Biochemist: This site on acetolactate synthase from Marivita mixes exposed aromatic rings with charged side chains, across strands, loops and a bit of helix. How does a helical minibinder cover the greasy parts while still satisfying the charges?

The target sequence is: MMLALPVFASEPLDVPSGQPVTFHEMLWDRPGNGLVYRFRFVTPEIGQDGREYEDVEIDMHHLCETFAIPRLSPDVGPQPNQIVISFSQEETEFGVATEDVTQFFEAYRVEDETCILEFF

The 79-residue starting binder is: NIRLKAIRKKLEEYAELLKDEEISKEEIQFIGDELMVIENALKRLKREAKPEDEEEIEILQGIVDILLDEQFEKLKKVQ

This is the structural model for those sequences.
Amino acid sequence: MMLALPVFASEPLDVPSGQPVTFHEMLWDRPGNGLVYRFRFVTPEIGQDGREYEDVEIDMHHLCETFAIPRLSPDVGPQPNQIVISFSQEETEFGVATEDVTQFFEAYRVEDETCILEFF
Amino acid sequence: NIRLKAIRKKLEEYAELLKDEEISKEEIQFIGDELMVIENALKRLKREAKPEDEEEIEILQGIVDILLDEQFEKLKKVQ
């Protein structure tokens, strides 16, 4: 299996809008005693000259249910309080807000393998 | 409005944490991500806001902008 691995970077993901989406990374933390998973994606077509937030909201919800929930690790802890899905126009360092790169964020509560849009 | 009170409490907490000279780079980064989540939540809440909530939402949006600037400057200092 030595030459069969040239494409092990994240493969493009299918989402309802049809935009190109690639997975960047997953992190987790426990702010305020809750477990939060953060799934970060690169979505080069978002922005003022491209797809606006309202056009891709459905993609974030789709990824929460189809990508994030299956990847929650029981070894990290109990069910999370939130899953945060983020889209970034290009790859960015975690926790950096910059006006040069468009980013969209959604936080979901998990209920019976369903993502419910919720903030606090 | 209970959501706006929760957001304000979180922003006050982050403001205090960003003043802490011993805050870790990791903590600063998680605060930045949280501020961006709150920024998005406020945009959603504004679209559906009742008139009595519009002023508080705009105040909170202003606070988020200030904290994002502070978080960015703080992150630069610890890198």

Structural biologist: Every structure and outcome here is computed, and none is measured. The binder lays its second helix across the site, while its first helix meets the target's Phe120 and its third reaches the loop around the target's Gly95. Each trial mutates the binder and is compared with the template, the best design so far.

Biochemist: What does the first trial, E34N+A41G+L68D, do?

Structural biologist: It ranks worse. On the second helix, binder Glu34 forms a salt bridge with target Arg38, whereas neutral Asn34 offers only a hydrogen bond. The other mutations remove faint contacts, from the same helix to target Phe119 and from the third to target Ala97. Losing the charge pair may matter, but glycine also tends to destabilize helices, so the blame cannot be assigned.

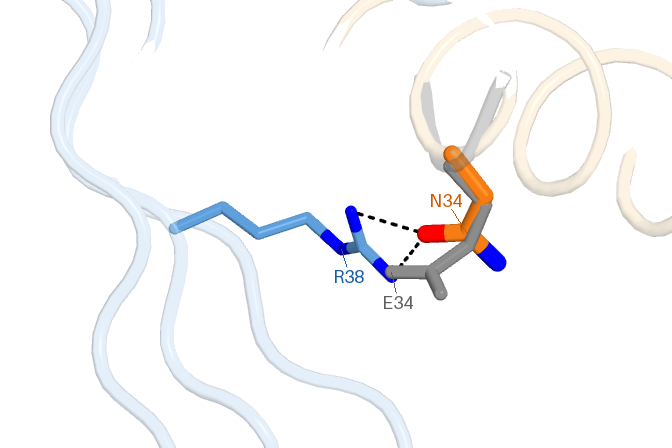
E34N beside target Arg38, with the old side chain gray, the new one orange and target residues blue. These views use one predicted model apiece and draw its polar contacts as dashes; the text follows the consensus of the predictions, so the two can differ.

Biochemist: And K10M+K25D+N40D?

Structural biologist: The predicted effect is strongly negative, and the binder cannot be placed reliably. In the template, Lys10 on the first helix rests against target Phe120. On the second, Lys25 pairs with target Glu93, and Asn40 hydrogen-bonds to target Tyr53 and the Phe105 backbone. The new aspartates would put negative charge near the target's Glu93 and Glu106, a plausible but unproven cause.

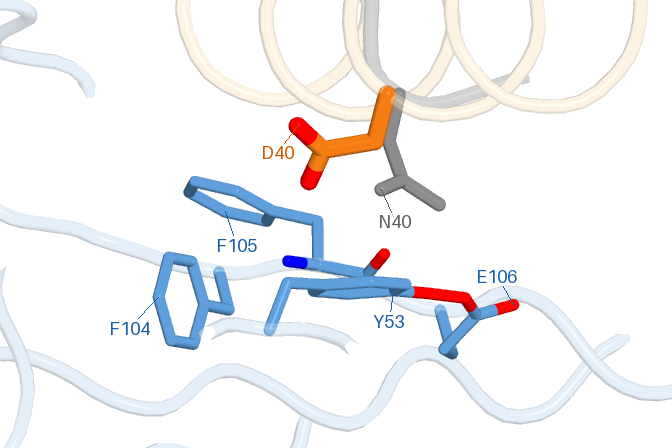
N40D, laid onto the earlier design's pose, with target Tyr53, Phe104, Phe105 and Glu106.

Biochemist: What about N40T alone?

Structural biologist: That ranks worse. Binder Thr40 still touches the target's Tyr53 and Phe105 and keeps the backbone hydrogen bond, but the hydrogen bond to Tyr53 disappears. The shorter, branched side chain probably cannot serve both partners.

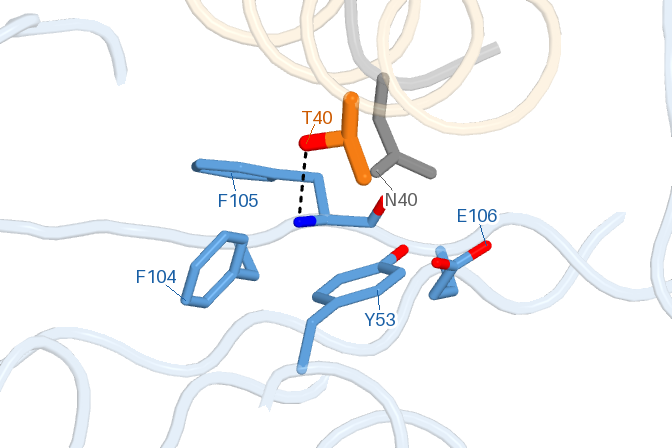
N40T with target Tyr53, Phe104, Phe105 and Glu106.

Biochemist: How does R3Q+M36S+R44A fare?

Structural biologist: It is predicted to diminish binding sharply, leaving no dependable model of the complex. The template's Arg3, on the first helix, only grazes target Phe119. On the second, Met36 lies across target Gly95, Val96, Ala97 and Phe105, while Arg44 pairs with target Glu106 and touches Leu117. Serine and alanine are probably too short to cover those surfaces, though the three effects are entangled.

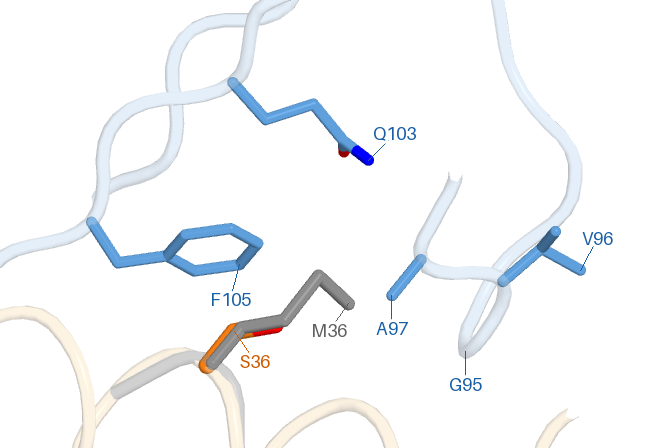
M36S, laid onto the earlier design's pose, with target Gly95, Val96, Ala97, Gln103 and Phe105.

Biochemist: And D33N+E34M+M36G, all on the second helix?

Structural biologist: This ranks far worse, with no trustworthy placement. The template's Asp33 and Glu34 both form salt bridges with target Arg38, and both charges go at once. Glycine also removes the binder's Met36 side chain and may loosen the helix. Any of these could contribute.

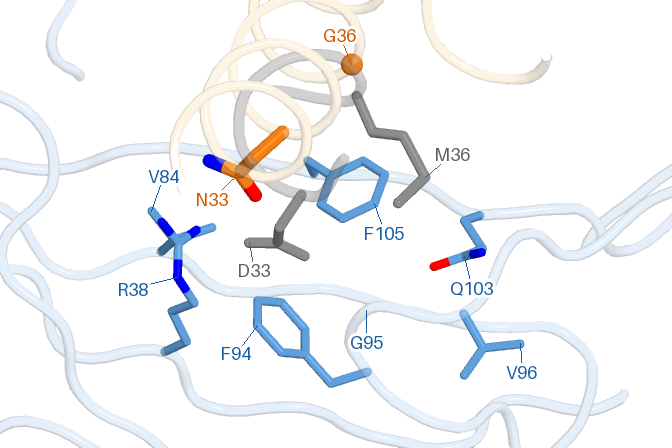
D33N and M36G with target residues including Arg38, Phe94, Val96 and Phe105.

Biochemist: What happens with I38Q?

Structural biologist: The predicted effect is neutral. Binder Ile38, on the second helix, has no consistent partner on the target, and glutamine only brushes target Phe120. The position seems peripheral to the interface.

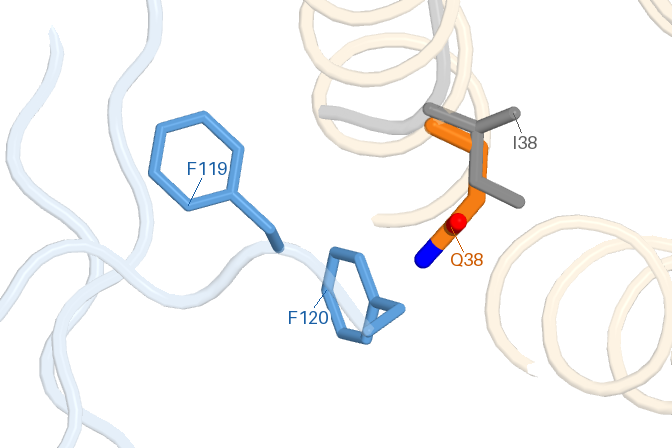
I38Q near target Phe119 and Phe120.

Biochemist: What comes of M36K+L68M+Q79E?

Structural biologist: It ranks about level with the template. Binder Lys36 keeps contact with target Ala97 and Phe105 and hydrogen-bonds to Gln103 and the Val96 backbone, so its long hydrocarbon stem may stand in for methionine. Binder Met68 settles against target Ala97, but Glu79, at the binder's tail, brings a like charge near target Glu93. Gains and losses may cancel.

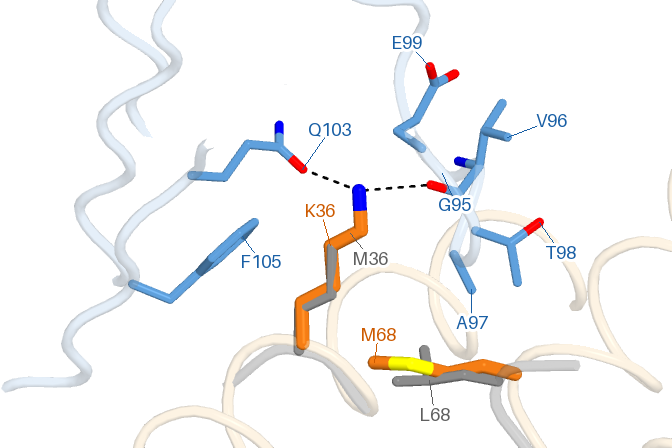
M36K and L68M with target residues including Val96, Ala97, Gln103 and Phe105.

Biochemist: And A6I, on the first helix?

Structural biologist: The ranking hardly moves. Binder Ala6 sits against target Phe120, while the larger isoleucine only skims it. Extra hydrophobic bulk seems to bring nothing unless it fits against the ring.

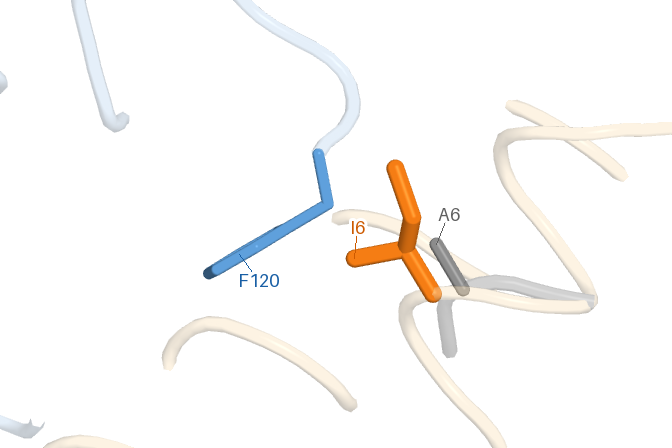
A6I beside target Phe120.

Biochemist: How about F30N?

Structural biologist: It is predicted to diminish binding. From the second helix, binder Phe30 spreads over target Trp28, Asp29, Arg38 and Phe94. Asparagine retains only Asp29, to which it hydrogen-bonds. That polar contact apparently cannot replace a broad ring lying among aromatic groups and an arginine.

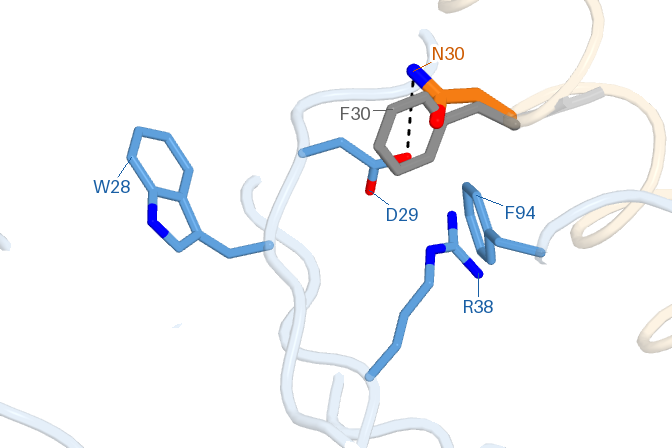
F30N with target Trp28, Asp29, Arg38 and Phe94.

Biochemist: What does R47F do?

Structural biologist: It leaves the ranking essentially unchanged. Binder Arg47, farther along the second helix, forms salt bridges with target Glu54 and Glu57, while phenylalanine finds no lasting contact. Those charge pairs may add little because water competes for them at the rim.

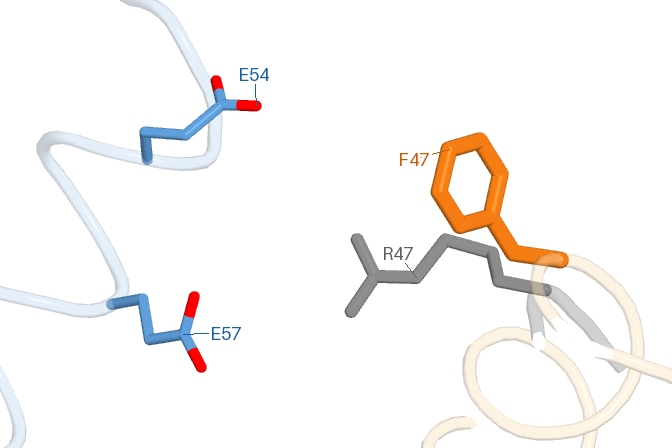
R47F with target Glu54 and Glu57.

Biochemist: And R44S?

Structural biologist: The predicted effect is neutral. The binder gives up its salt bridge to target Glu106 and its contact with Leu117. Its Ser44 meets target Phe119 instead, and its Ala41 meets Phe120, which may compensate. Arginine is apparently dispensable here in this template.

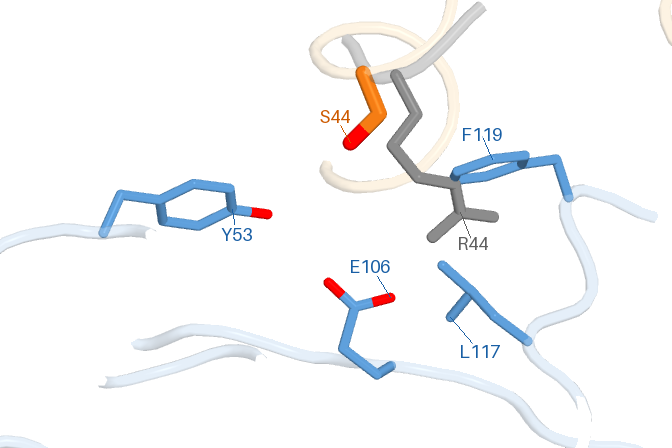
R44S with target Tyr53, Glu106, Leu117 and Phe119.

Biochemist: What about E34D?

Structural biologist: It ranks better and becomes the template. Binder Asp34 keeps the salt bridge to target Arg38, although glutamate's additional side-chain contact is lost, as is the hydrogen bond from binder Gln29 to target Glu93. The contacts alone do not explain the gain. Perhaps a shorter side chain sacrifices less freedom in forming the same charge pair.

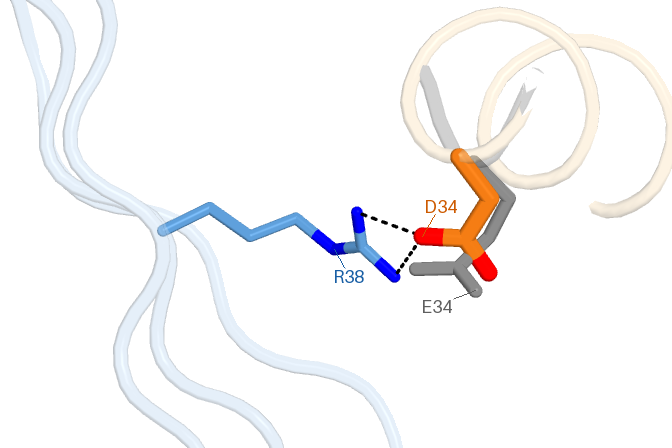
E34D beside target Arg38.

Biochemist: How does N40T do on this template?

Structural biologist: It ranks about the same. Here binder Asn40 hydrogen-bonds to target Glu106 rather than Tyr53. Threonine loses that bond and the Tyr53 contact, but still holds target Phe105 by its ring and backbone, while binder Arg47 moves against Tyr53. The cost of this mutation evidently depends on its surroundings. Asparagine stays.

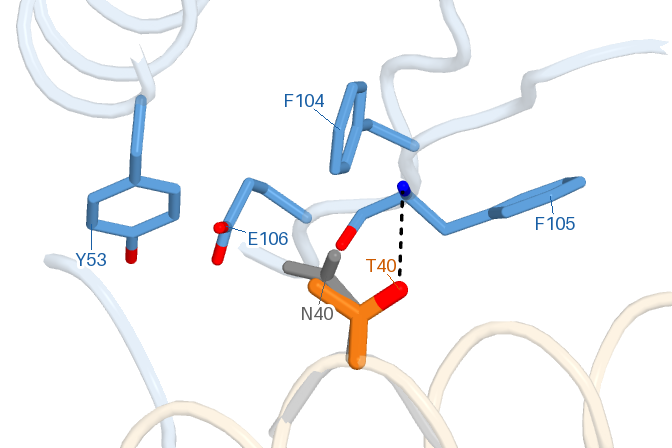
N40T on the Asp34 template, with target Tyr53, Phe104, Phe105 and Glu106.

Biochemist: What is the result of R3K+D33F+L75W?

Structural biologist: It is predicted to boost binding, and all three mutations carry forward. Binder Phe33 gives up aspartate's salt bridge but still touches target Arg38 and Phe94, and now reaches Arg40, Val84, Ser86 and Phe105. An aromatic ring suits this spot, since arginines can stack against it as well as nonpolar groups. On the third helix, binder Trp75 lies against target Glu93 and Val96, where leucine only skirted the loop. Binder Lys3 keeps arginine's contact with target Phe119. Added burial probably helps, but the credit belongs to the set.

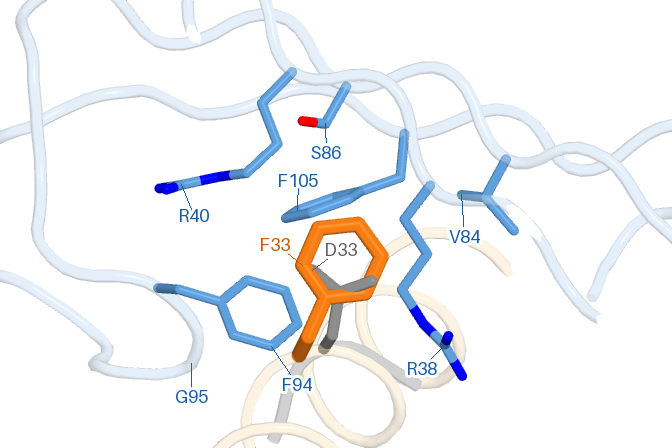
D33F with target Arg38, Arg40, Val84, Ser86, Phe94, Gly95 and Phe105.

Biochemist: And K3Q+F30H+R44Y?

Structural biologist: The predicted effect is strongly negative. Binder Gln3 nearly lets go of target Phe119. The smaller, more polar His30 keeps target Asp29 and Phe94 but loses Leu27, Trp28 and Arg38. Binder Tyr44 hydrogen-bonds to target Tyr53 and Glu106 and adds contacts, yet the salt bridges from binder positions 44 and 47 vanish. The loss at position 30 resembles F30N, without being isolated here.

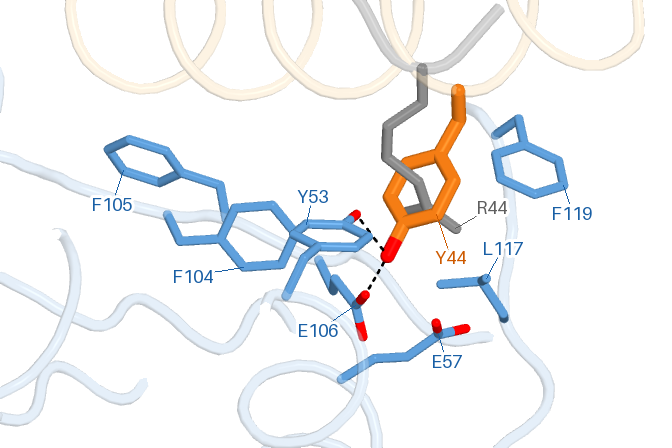
R44Y with target residues including Tyr53, Glu57, Glu106 and Phe119.

Biochemist: What do the predictions say of Q29A+F30Y+W75I?

Structural biologist: It ranks worse. On the second helix, binder Ala29 still touches target Phe94 but cannot make glutamine's hydrogen bond to its backbone. Binder Tyr30 preserves phenylalanine's contacts and adds a hydrogen bond to the target's Trp28 backbone. Binder Ile75 has only glancing contact with target Gly95 and Val96. A looser hold on that loop is a likely cause, though tyrosine is not cleared.

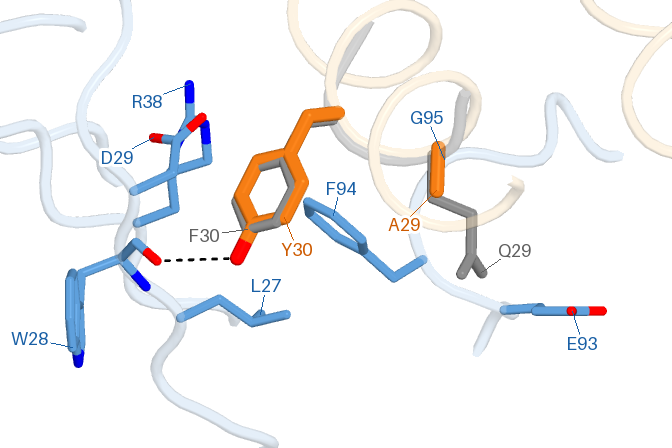
F30Y and Q29A with target residues including Trp28, Arg38, Glu93 and Phe94.

Biochemist: What about R44K?

Structural biologist: No real change in binding is predicted. Lysine keeps the salt bridge to target Glu106 and the contact with Tyr53, losing arginine's hydrogen bond to that tyrosine. As with serine earlier, the position seems forgiving.

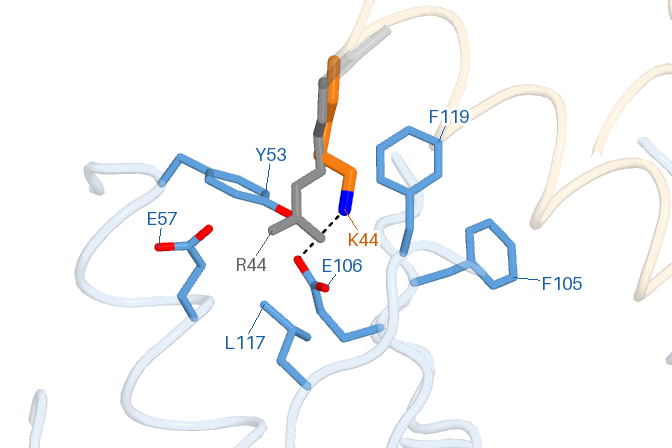
R44K with target residues including Tyr53 and Glu106.

Biochemist: And F33A?

Structural biologist: It ranks far worse. Alanine retains only target Phe94, leaving Arg38, Arg40, Val84, Ser86 and Phe105 without the binder's ring. This single mutation shows that the template depends heavily on Phe33, though it does not say how much of the earlier gain came from replacing aspartate.

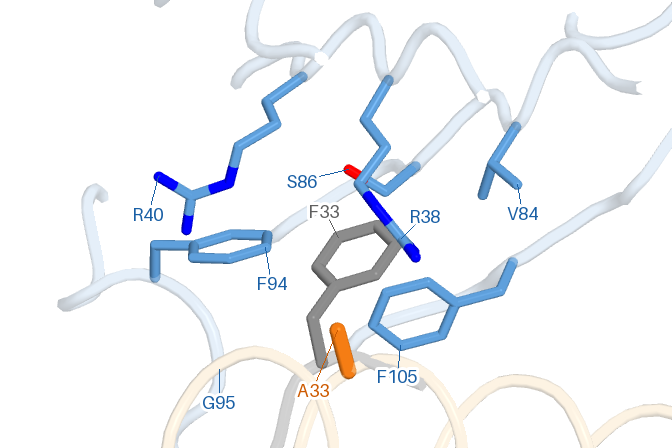
F33A with target Arg38, Arg40, Val84, Ser86, Phe94, Gly95 and Phe105.

Biochemist: What does D34Q do?

Structural biologist: It is predicted to diminish binding severely, and the binder's position becomes uncertain. Neutral glutamine cannot form Asp34's salt bridge with target Arg38. With phenylalanine at binder position 33, no neighboring acid remains to take over. The charge probably matters, in keeping with the poorer ranks of the combinations containing E34N or E34M.

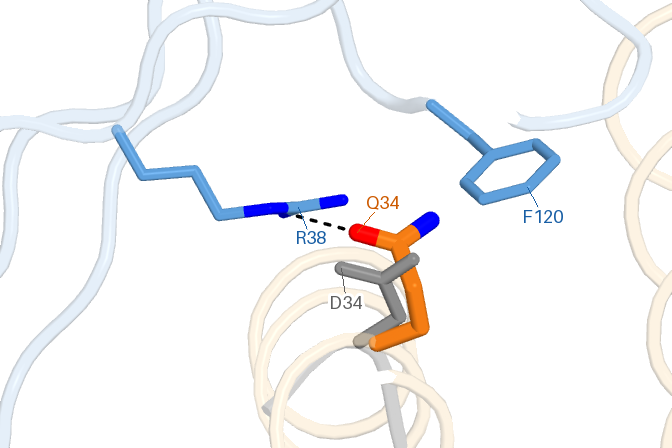
D34Q with target Arg38 and Phe120.

Biochemist: Which design comes out best overall?

Structural biologist: The one carrying R3K+D33F+E34D+L75W. It ranks far better than the starting binder, and its interface is predicted with confidence.

Its sequence is: NIKLKAIRKKLEEYAELLKDEEISKEEIQFIGFDLMVIENALKRLKREAKPEDEEEIEILQGIVDILLDEQFEKWKKVQ

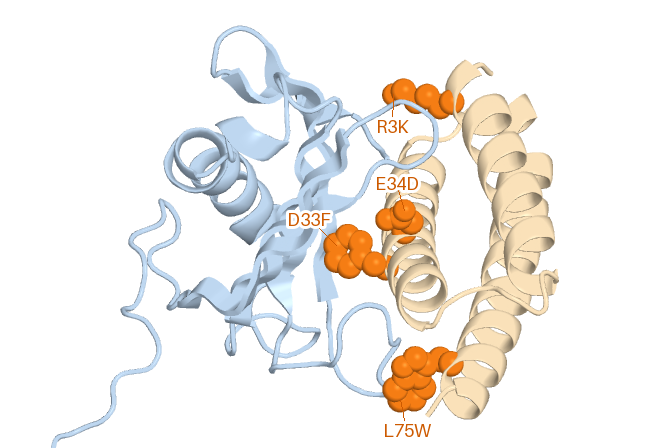
The final complex, with the target pale blue, the binder pale orange and side chains that differ from the start as orange spheres.

Biochemist: So what does this target want from a binder?

Structural biologist: The predictions favor aromatic rings at binder positions 30 and 33, covering the surface around target Arg38 and Phe94, beside an acid at binder position 34 that pairs with that arginine. Aspartate is preferred there to glutamate.

With less certainty, because the evidence comes from combined mutations, they favor a long side chain at binder position 36, and Gln29 and Trp75 against the target loop from Glu93 to Val96. Binder Asn40 suits the backbone of target Phe105, with threonine tolerated in only one of two settings. Binder positions 6, 38, 44 and 47 allow some variation.

The predictions argue against shrinking either ring or neutralizing position 34, and more tentatively against tiny residues at 36 or new acids facing the target's glutamates.